A nanobody against glucosamine 6-phosphate N-acetyltransferase

The surface this nanobody covered on glucosamine 6-phosphate N-acetyltransferase from Aspergillaceae consisted of a short helical stretch and several loops, mixing prolines and valines with charged side chains. All structures and binding effects here were computed, and none was tested experimentally.

The target sequence: MHPEITLHGPPGAAKLTRPTPSNPRPKDNPPLLTDALTVRNTVFIDEQGCSPESEIDEDDARSWHWVMYSSSRPGGEEDGGQGRKQDCEKEGVGKDEAVGVIRLVPPPHAPHEHHDISPAHAHTHTHTDNLNPVNDQVNDNIHSPVNQYDTIHEPYIKLTRVAVLPAYRGRNLGRKLVETAIDWARRNPGEIEHAYSRVVRGPEGLPDRDGGSGDVKWNGLVLVHAQVSVEGMYARLGFVTDEGMGRWHEEGIEHVGMWRRVDVVHES

The starting nanobody, numbered sequentially along its chain: QVQLQESGGGLVQPGGSLRLSCAASGTGSRLYAMGWYRQAPGKERELVASIITYRSTRYAESVEGRFTISRDNVKNTLYLQMNSLKPEDTAMYYCRDFIRNSWGQGTQVTVSS

A model of the two together, with the target as the first chain:
């Protein structure tokens, strides 16, 4: 298998419609985003039981999306890219199947909520006479590189909506999607910074101190909210678990936060 | 989809104070990148204050030192405290969610003798 990965920039004001059996190719969606949403439907809704109402969210409009397509021509793997790019841009002409997706969300982000482990555990945790149990937490985080990050004030990107169709798993395609998005981000910090600047300044732009792109500079910090079952994959990609975020359930699946700082290519 | 509802406008004398509220509701409605705008009759809508989670608040020069933007995450509500009001602060005031590109309906502030 020799997959091709295609990037779609932020769709912006375009209203995305979730593909359904009765409307599988919504007319107003960009075709590659329909492919992305179709993979997300299969993995998150059909397989994992997530709510359809939350699948398209407020981040889709401002995010970068990659779609991975299967290829039927393994023999010409390094040489076959040029003709296929033309075909992919023509609404999936050539009948390659979308098999994987990843989404990159630029800053800013909603604050991380402190998730309760469970309602029963939360009641035990709220005992006020025991507000100072510091010794165990110090040992948990004393050597983590995450302690050196300003994860509250420093701009970061999130990698989200990482999915590979069940039939295509076990082939390191999830890893390939993550590496592709990270490599793009490292080479395109200006795109990330521009997206962030548009939010910080608002439509009219309030004055920045110093006229400053420095306020919006992205220095390579990356967050994932990883399902615990794939924490090992992210660890091998250089991500480190943030023990301070704890563990939480989203749609019945346990997650952890993980960080990586990547080297950014700045050009001027 | 976030829905935004402003309140707290009204008639006030020069030098007085008002506190505007913007309540958010709907799926995924946490407020973290927000602003207050105003539009006086015959003028363009202008941003007067903004708040982005974990960043310094920012203000237009015409209101700096008199207005304070804040957020209550428990109530999911954005505020604008307006002190030392002047007749030139008379306008329709709107809140906006920068992420979702959503606007409230507005609340009128009138500063007159």
């Amino acid at each position: 298998m020799h997959p091709e990965i295609t990037l779609h920039g932020p769709p912006g004001a375009a209203k995305l419609t979730r593909p359904t059996p009765s409307n599988p190719r919504p007319k107003d969606n960009p075709p590659l985003l329909t492919d992305a949403l179709t993979v997300r439907n299969t993995v998150f809704i059909d397989e994992q039981g997530c709510s359809p109402e939350s699948e398209i969210d407020e981040d889709d409009a401002r995010s970068w999306h990659w779609v991975m397509y299967s290829s039927s021509r393994p023999g010409g793997e390094e040489d076959g890219g040029q003709g296929r790019k033309q075909d992919c841009e023509k609404e999936g002409v050539g009948k390659d199947e979308a098999v994987g997706v990843i989404r990159l969300v630029p800053p800013p982000h909603a604050p991380h909520e402190h998730h309760d482990i469970s309602p029963a555990h939360a009641h035990t945790h709220t005992h006020t006479d025991n507000l100072n149990p510091v010794n165990d937490q110090v040992n948990d985080n004393i050597h983590s590189p995450v302690n050196q990050y300003d994860t509250i004030h420093e701009p970061y990107i999130k990698l989200t909506r990482v999915a590979v169709l069940p039939a295509y798993r076990g082939r390191n395609l999830g890893r390939k999607l993550v590496e592709t998005a990270i490599d793009w981000a490292r080479r395109n910090p200006g795109e990330i910074e521009h997206a962030y600047s548009r939010v910080v300044r608002g439509p009219e732009g309030l004055p920045d101190r110093d006229g400053g792109s420095g306020d919006v500079k992205w220095n390579g910090l990356v967050l994932v909210h990883a399902q615990v079952s794939v924490e090992g994959m992210y660890a091998r990609l250089g991500f480190v678990t943030d023990e301070g975020m704890g563990r939480w359930h989203e749609e019945g699946i346990e997650h952890v936060g993980m960080w990586r700082r990547v080297d950014v290519v700045h050009e001027s | 989809q976030v829905q935004l509802q402003e309140s707290g406008g009204g008639l006030v004398q020069p030098g007085g104070s008002l506190r505007l509220s913007c309540a958010a509701s709907g799926t995924g409605s946490r407020l973290y990148a927000m602003g207050w705008y105003r539009q006086a009759p015959g003028k363009e809508r202008e941003l007067v204050a903004s708040i982005i989670t974990y960043r310094s608040t920012r203000y237009a020069e015409s209101v700096e030192g008199r207005f304070t933007i804040s957020r209550d995450n428990v109530k999911n509500t954005l505020y604008l405290q307006m002190n030392s009001l002047k007749p030139e602060d008379t306008a329709m005031y709107y809140c906006r969610d920068f992420i979702r590109n959503s606007w409230g309906q507005g609340t009128q502030v009138t500063v007159s003798s």

Each step mutated the template, meaning the best design so far. Mutated positions always belong to the binder, and the residues they touch to the target.

The first step was R58→F in CDR2, where the arginine lay against L206, near the like charge of R209. In the prediction, the variant behaved as a severely compromised binder. It had no reliable placement, so there were no contacts to interpret, though a large, rigid ring may have fitted poorly.

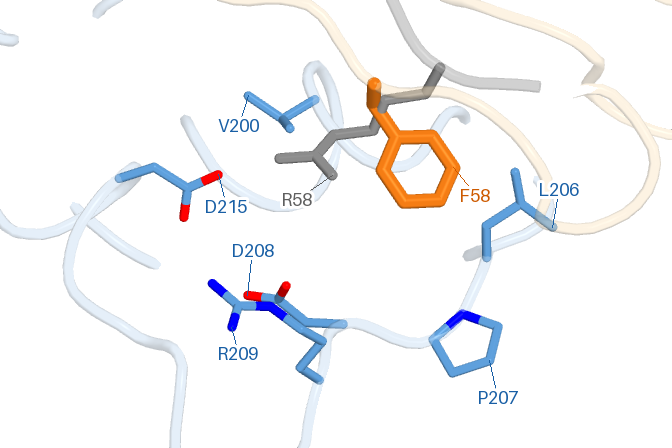
R58→F near target L206 and R209, with the old side chain gray, the new one orange and target residues blue. These views use one predicted model apiece and draw its polar contacts as dashes; some don't hold up in repeat predictions, and the text doesn't count them.

Y32→L replaced a CDR1 tyrosine resting on the target's P108, H109 and A110. The binder was expected to hold on far more loosely than the template. No dependable pose emerged, perhaps because leucine offered neither a flat ring nor a polar tip.

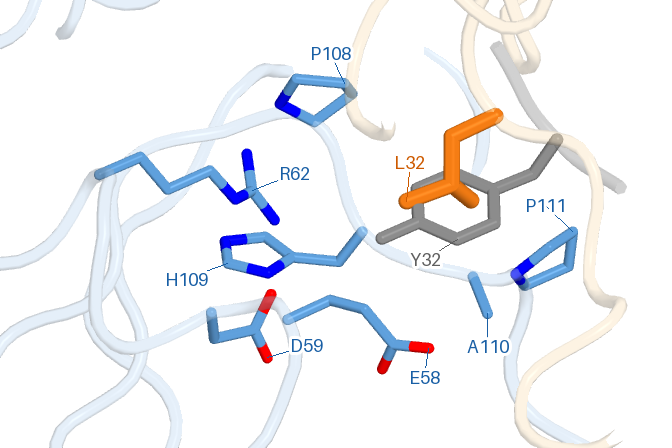
Y32→L beside target P108, H109 and A110.

R30→K changed a CDR1 arginine that hydrogen-bonded to the P111 backbone and formed a salt bridge with E113. Predicted affinity was about the same. Lysine still touched E113 but made neither bond, and binder R55 lost its salt bridge to D215, suggesting that these links were dispensable.

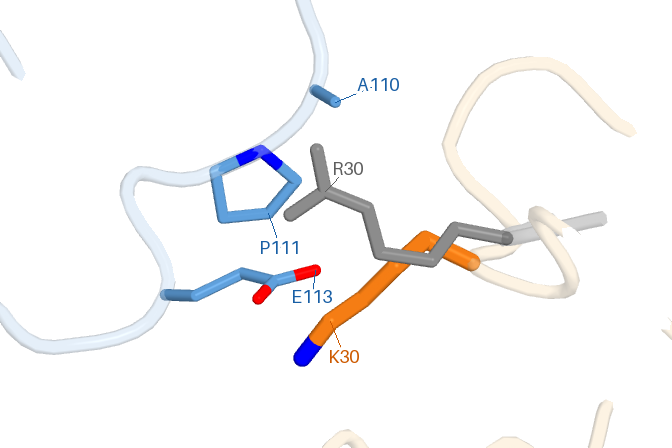
R30→K with target P111 and E113.

F98→Y added a hydroxyl to the CDR3 ring lying on G202. The modeled variant was equivalent to the template. Tyrosine kept that contact, and its hydroxyl apparently found no partner.

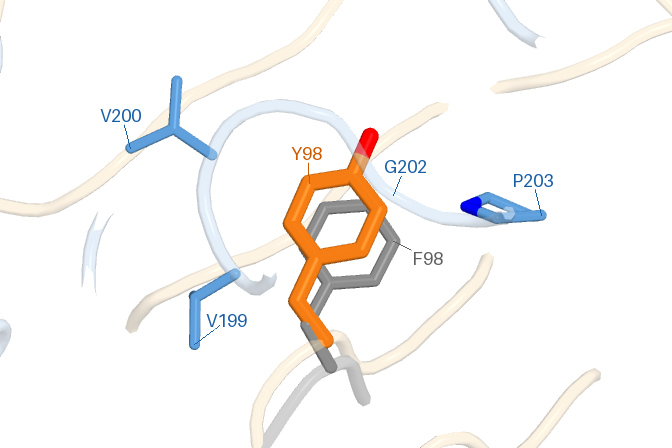
F98→Y near target G202 and P203.

R58→V shortened the side chain between L206 and R209, and the computed grip hardly changed. Valine still reached L206, while the pose shifted and binder Y54 left H153. Relief of charge repulsion may have offset that loss.

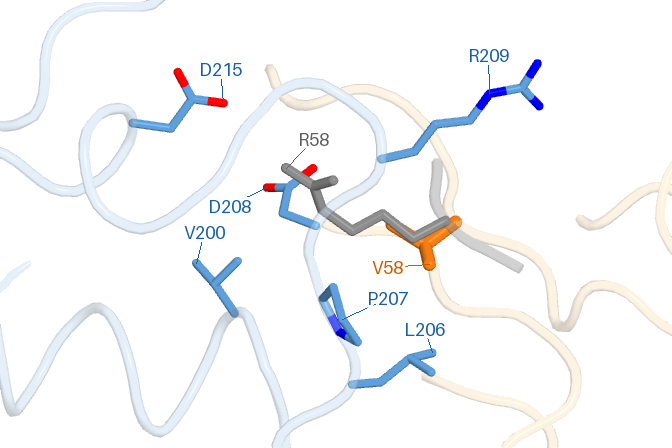
R58→V near target L206 and R209.

R58→H put a small ring in place of the same arginine. Affinity again appeared unchanged in the model. Histidine made no lasting contact, and framework Y37 lost E204, so position 58 seemed to contribute little in this template.

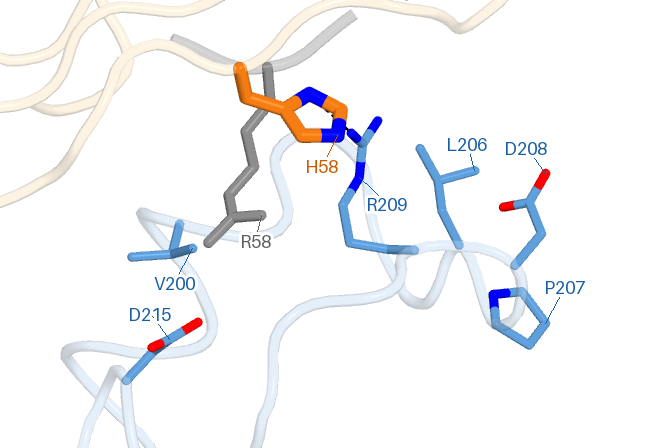
R58→H alongside target L206, D208 and R209.

R100→Y removed a CDR3 arginine that packed against E58 and formed a salt bridge with it. The variant was predicted to be a much poorer binder. It could not be placed with confidence, plausibly because a neutral ring could not replace the charge pairing.

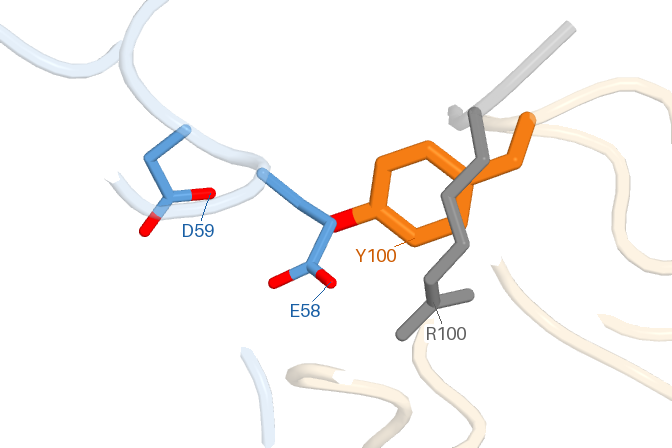
R100→Y facing target E58 and D59.

S56→V altered a CDR2 serine with no consistent target contact. The binder was now predicted to hold on more tightly, and this variant became the template. Valine packed against H153 and the pose shifted. Binder Y32 gained a hydrogen bond to R62 and R58 reached V200, while Y54 left H153 and R55 stopped packing on V200 and D215. The gain could have come from the added nonpolar surface, the reseating or both.

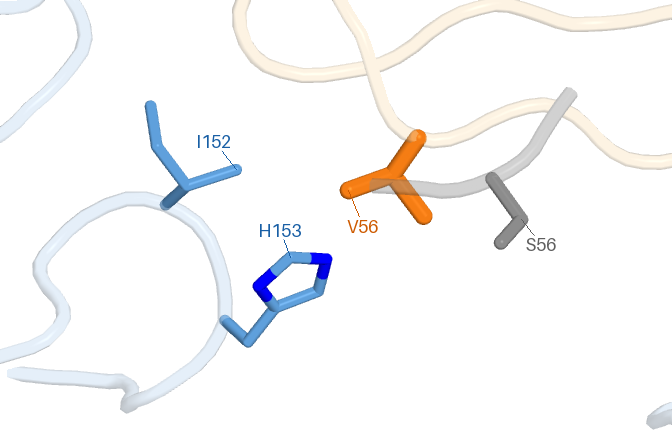
S56→V near target I152 and H153.

T57→I changed the neighboring threonine, which only grazed R209. Computed affinity fell. Isoleucine found no stable partner, the pose moved and binder R30 stopped packing against E113. The effect was probably indirect, perhaps through the shape of CDR2.

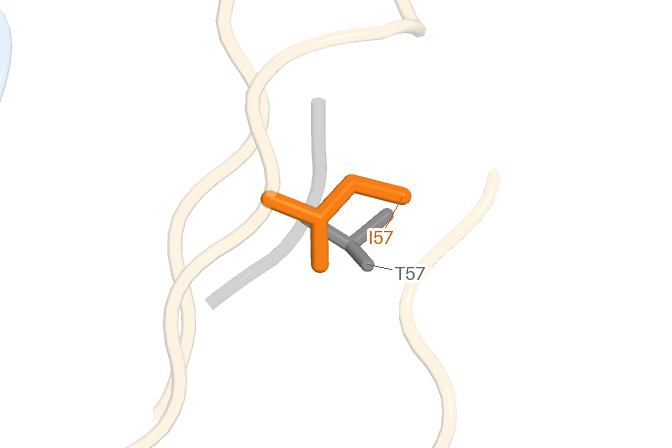
T57→I, with no target residue close enough to be drawn.

I52→V trimmed a methyl group from a CDR2 side chain touching P108 and V200. The modeled variant was a greatly improved binder and became the template, retaining V56. Despite being smaller, valine contacted Y196 and V199 as well as both earlier partners. Binder Y32 switched its hydrogen bond from R62 to E58, and framework L47 gained G202 and E204, although R30 and Y54 lost interactions with P111. The shorter side chain probably let the loop settle more snugly against this hydrophobic patch.

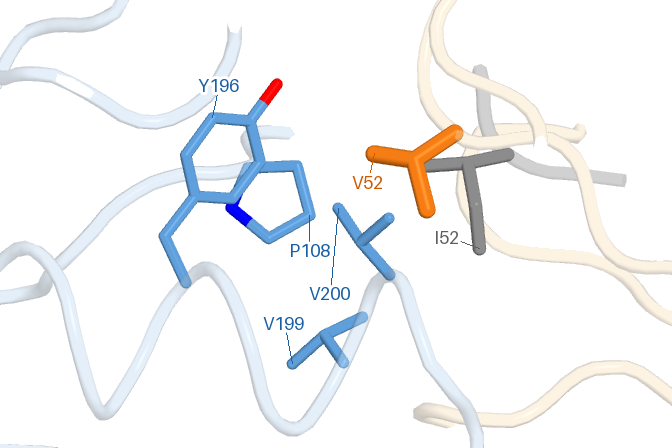
I52→V among target P108, Y196, V199 and V200.

Y32→L was tried on the new template, where tyrosine hydrogen-bonded to E58 and covered P108 through P111. The predicted hold was looser. Leucine kept only H109 and A110, and binder R30 came off P111. Lost coverage with no polar interaction to compensate was the likely cause.

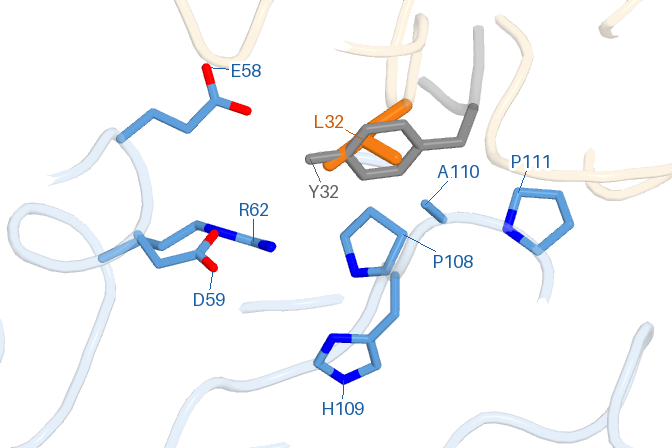
Y32→L with target E58 and P108 through P111.

R58→K changed an arginine that by now lay against V200, R201, L206 and D208 and formed salt bridges with D208 and D215. Expected affinity was lower. Lysine kept V200, L206 and the D208 bridge but missed R201 and D215, while binder Y54 regained H153. Arginine's broad guanidinium group seemed better able to serve two carboxylates.

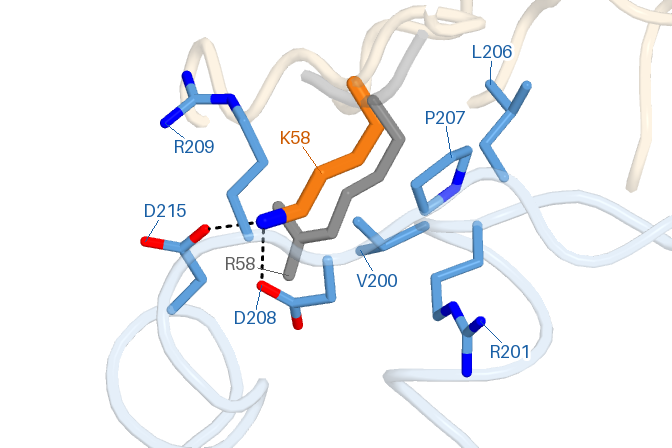
R58→K near target V200, D208 and D215.

R58→Y put an aromatic ring in place of that doubly paired arginine. The variant scored as a compromised binder in the prediction. Tyrosine touched only L206, and as the pose shifted, binder Y32 traded E58 for R62 and L47 lost G202. Losing both salt bridges probably mattered, since position 58 had acquired a role it lacked at the start.

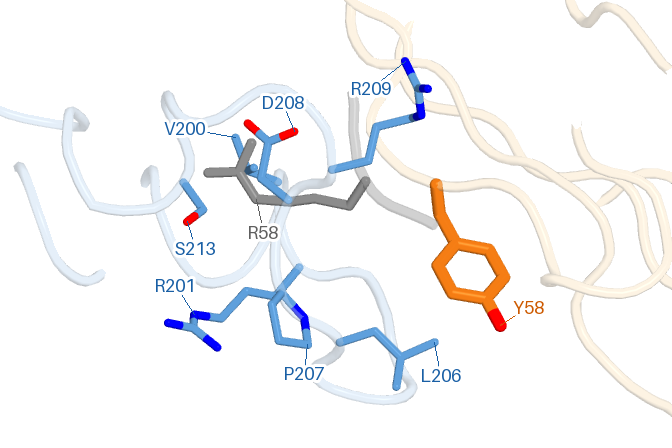
R58→Y near target V200, L206 and D208.

R30→Y replaced an arginine now simply resting on P111 and E113. The modeled binder held on more loosely. Tyrosine kept only P111, binder Y32 lost its E58 hydrogen bond and its P111 contact, and I99 left V199. Given that lysine had been tolerated earlier, a flexible, positive side chain seemed to suit the vicinity of E113.

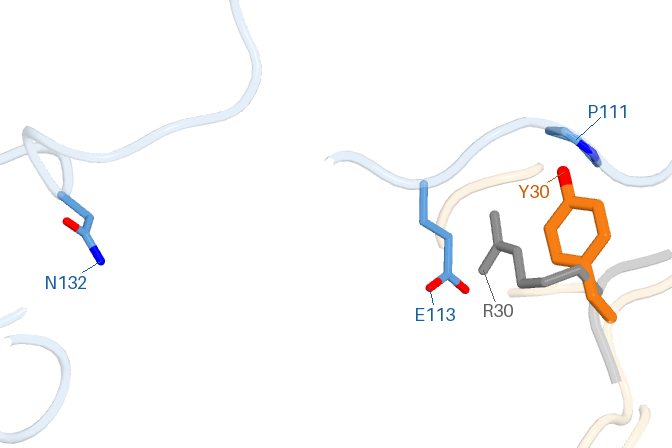
R30→Y beside target P111 and E113.

R55→S shortened a CDR2 arginine whose only remaining partner was H153. Predicted affinity stayed about level. Serine merely brushed the histidine, so that contact was apparently worth little.

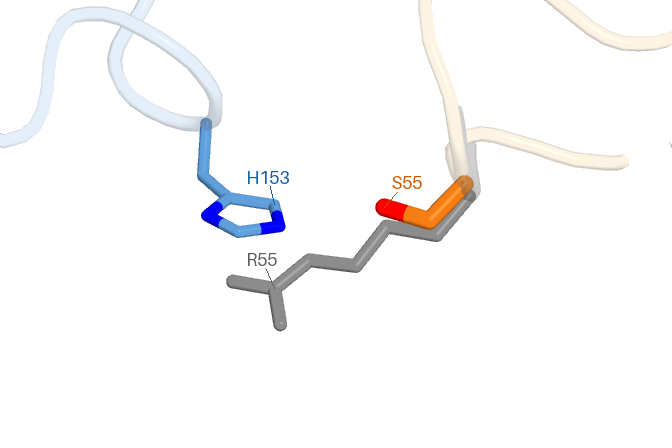
R55→S next to target H153.

Y32→K introduced a positive charge where tyrosine bonded to E58 and covered P108 through P111. The variant was computed to match the template. Lysine kept H109 and A110 and formed salt bridges with E58 and D59, though it sat near the positive R62. Binder T53 and Y54 gained contacts on the P108–P111 loop, while V52 lost V199, Y54 lost I152 and R55 lost H153. The new interactions plausibly made up for the ring, as leucine could not.

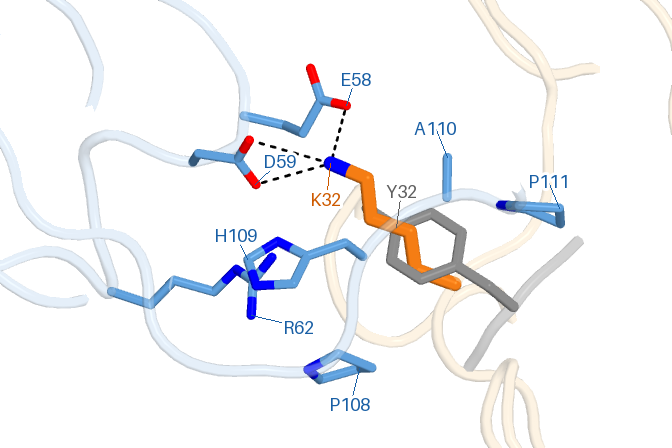
Y32→K among target E58, D59, R62 and H109.

S50→K enlarged a CDR2 serine that hydrogen-bonded to the V200 backbone. The predicted grip was much looser. Lysine also bonded to that backbone, but the pose shifted. Binder Y32 and Y37 lost their hydrogen bonds to E58 and E204, and L47 left G202, despite new contacts at P111 and P203. The long, charged side chain probably did not fit without displacing its neighbors.

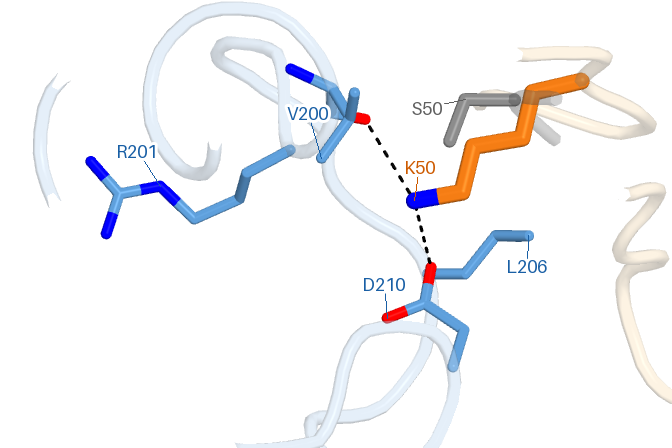
S50→K near target V200, R201 and L206.

The best design overall was I52→V/S56→V, with a confidently modeled interface and far better predicted binding than the start.

Its sequence: QVQLQESGGGLVQPGGSLRLSCAASGTGSRLYAMGWYRQAPGKERELVASIVTYRVTRYAESVEGRFTISRDNVKNTLYLQMNSLKPEDTAMYYCRDFIRNSWGQGTQVTVSS

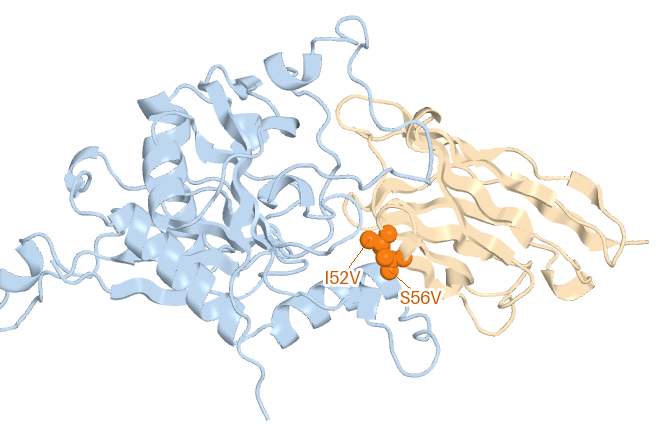
The final complex, with the target pale blue, the binder pale orange and the I52→V/S56→V side chains as orange spheres.

For this target, the predictions favored compact hydrophobic side chains in CDR2: valine at binder position 52 against P108, Y196, V199 and V200, and valine at 56, which ended up against V200 and D215. Around them they favored a small serine at 50 and charge partners for the target's acids, with R100 facing E58 and, once both valines were present, R58 bridging D208 and D215. Position 32 did best with a side chain able to reach E58, either tyrosine or lysine. Binder Y37, L47 and I99 also contributed contacts but were never varied.

The models left room for lysine at 30, serine at 55 and tyrosine at 98, each on the template where it was tried. They argued against leucine at 32, lysine at 50, isoleucine at 57, tyrosine at 30 or 100, and large aromatic rings or lysine at 58.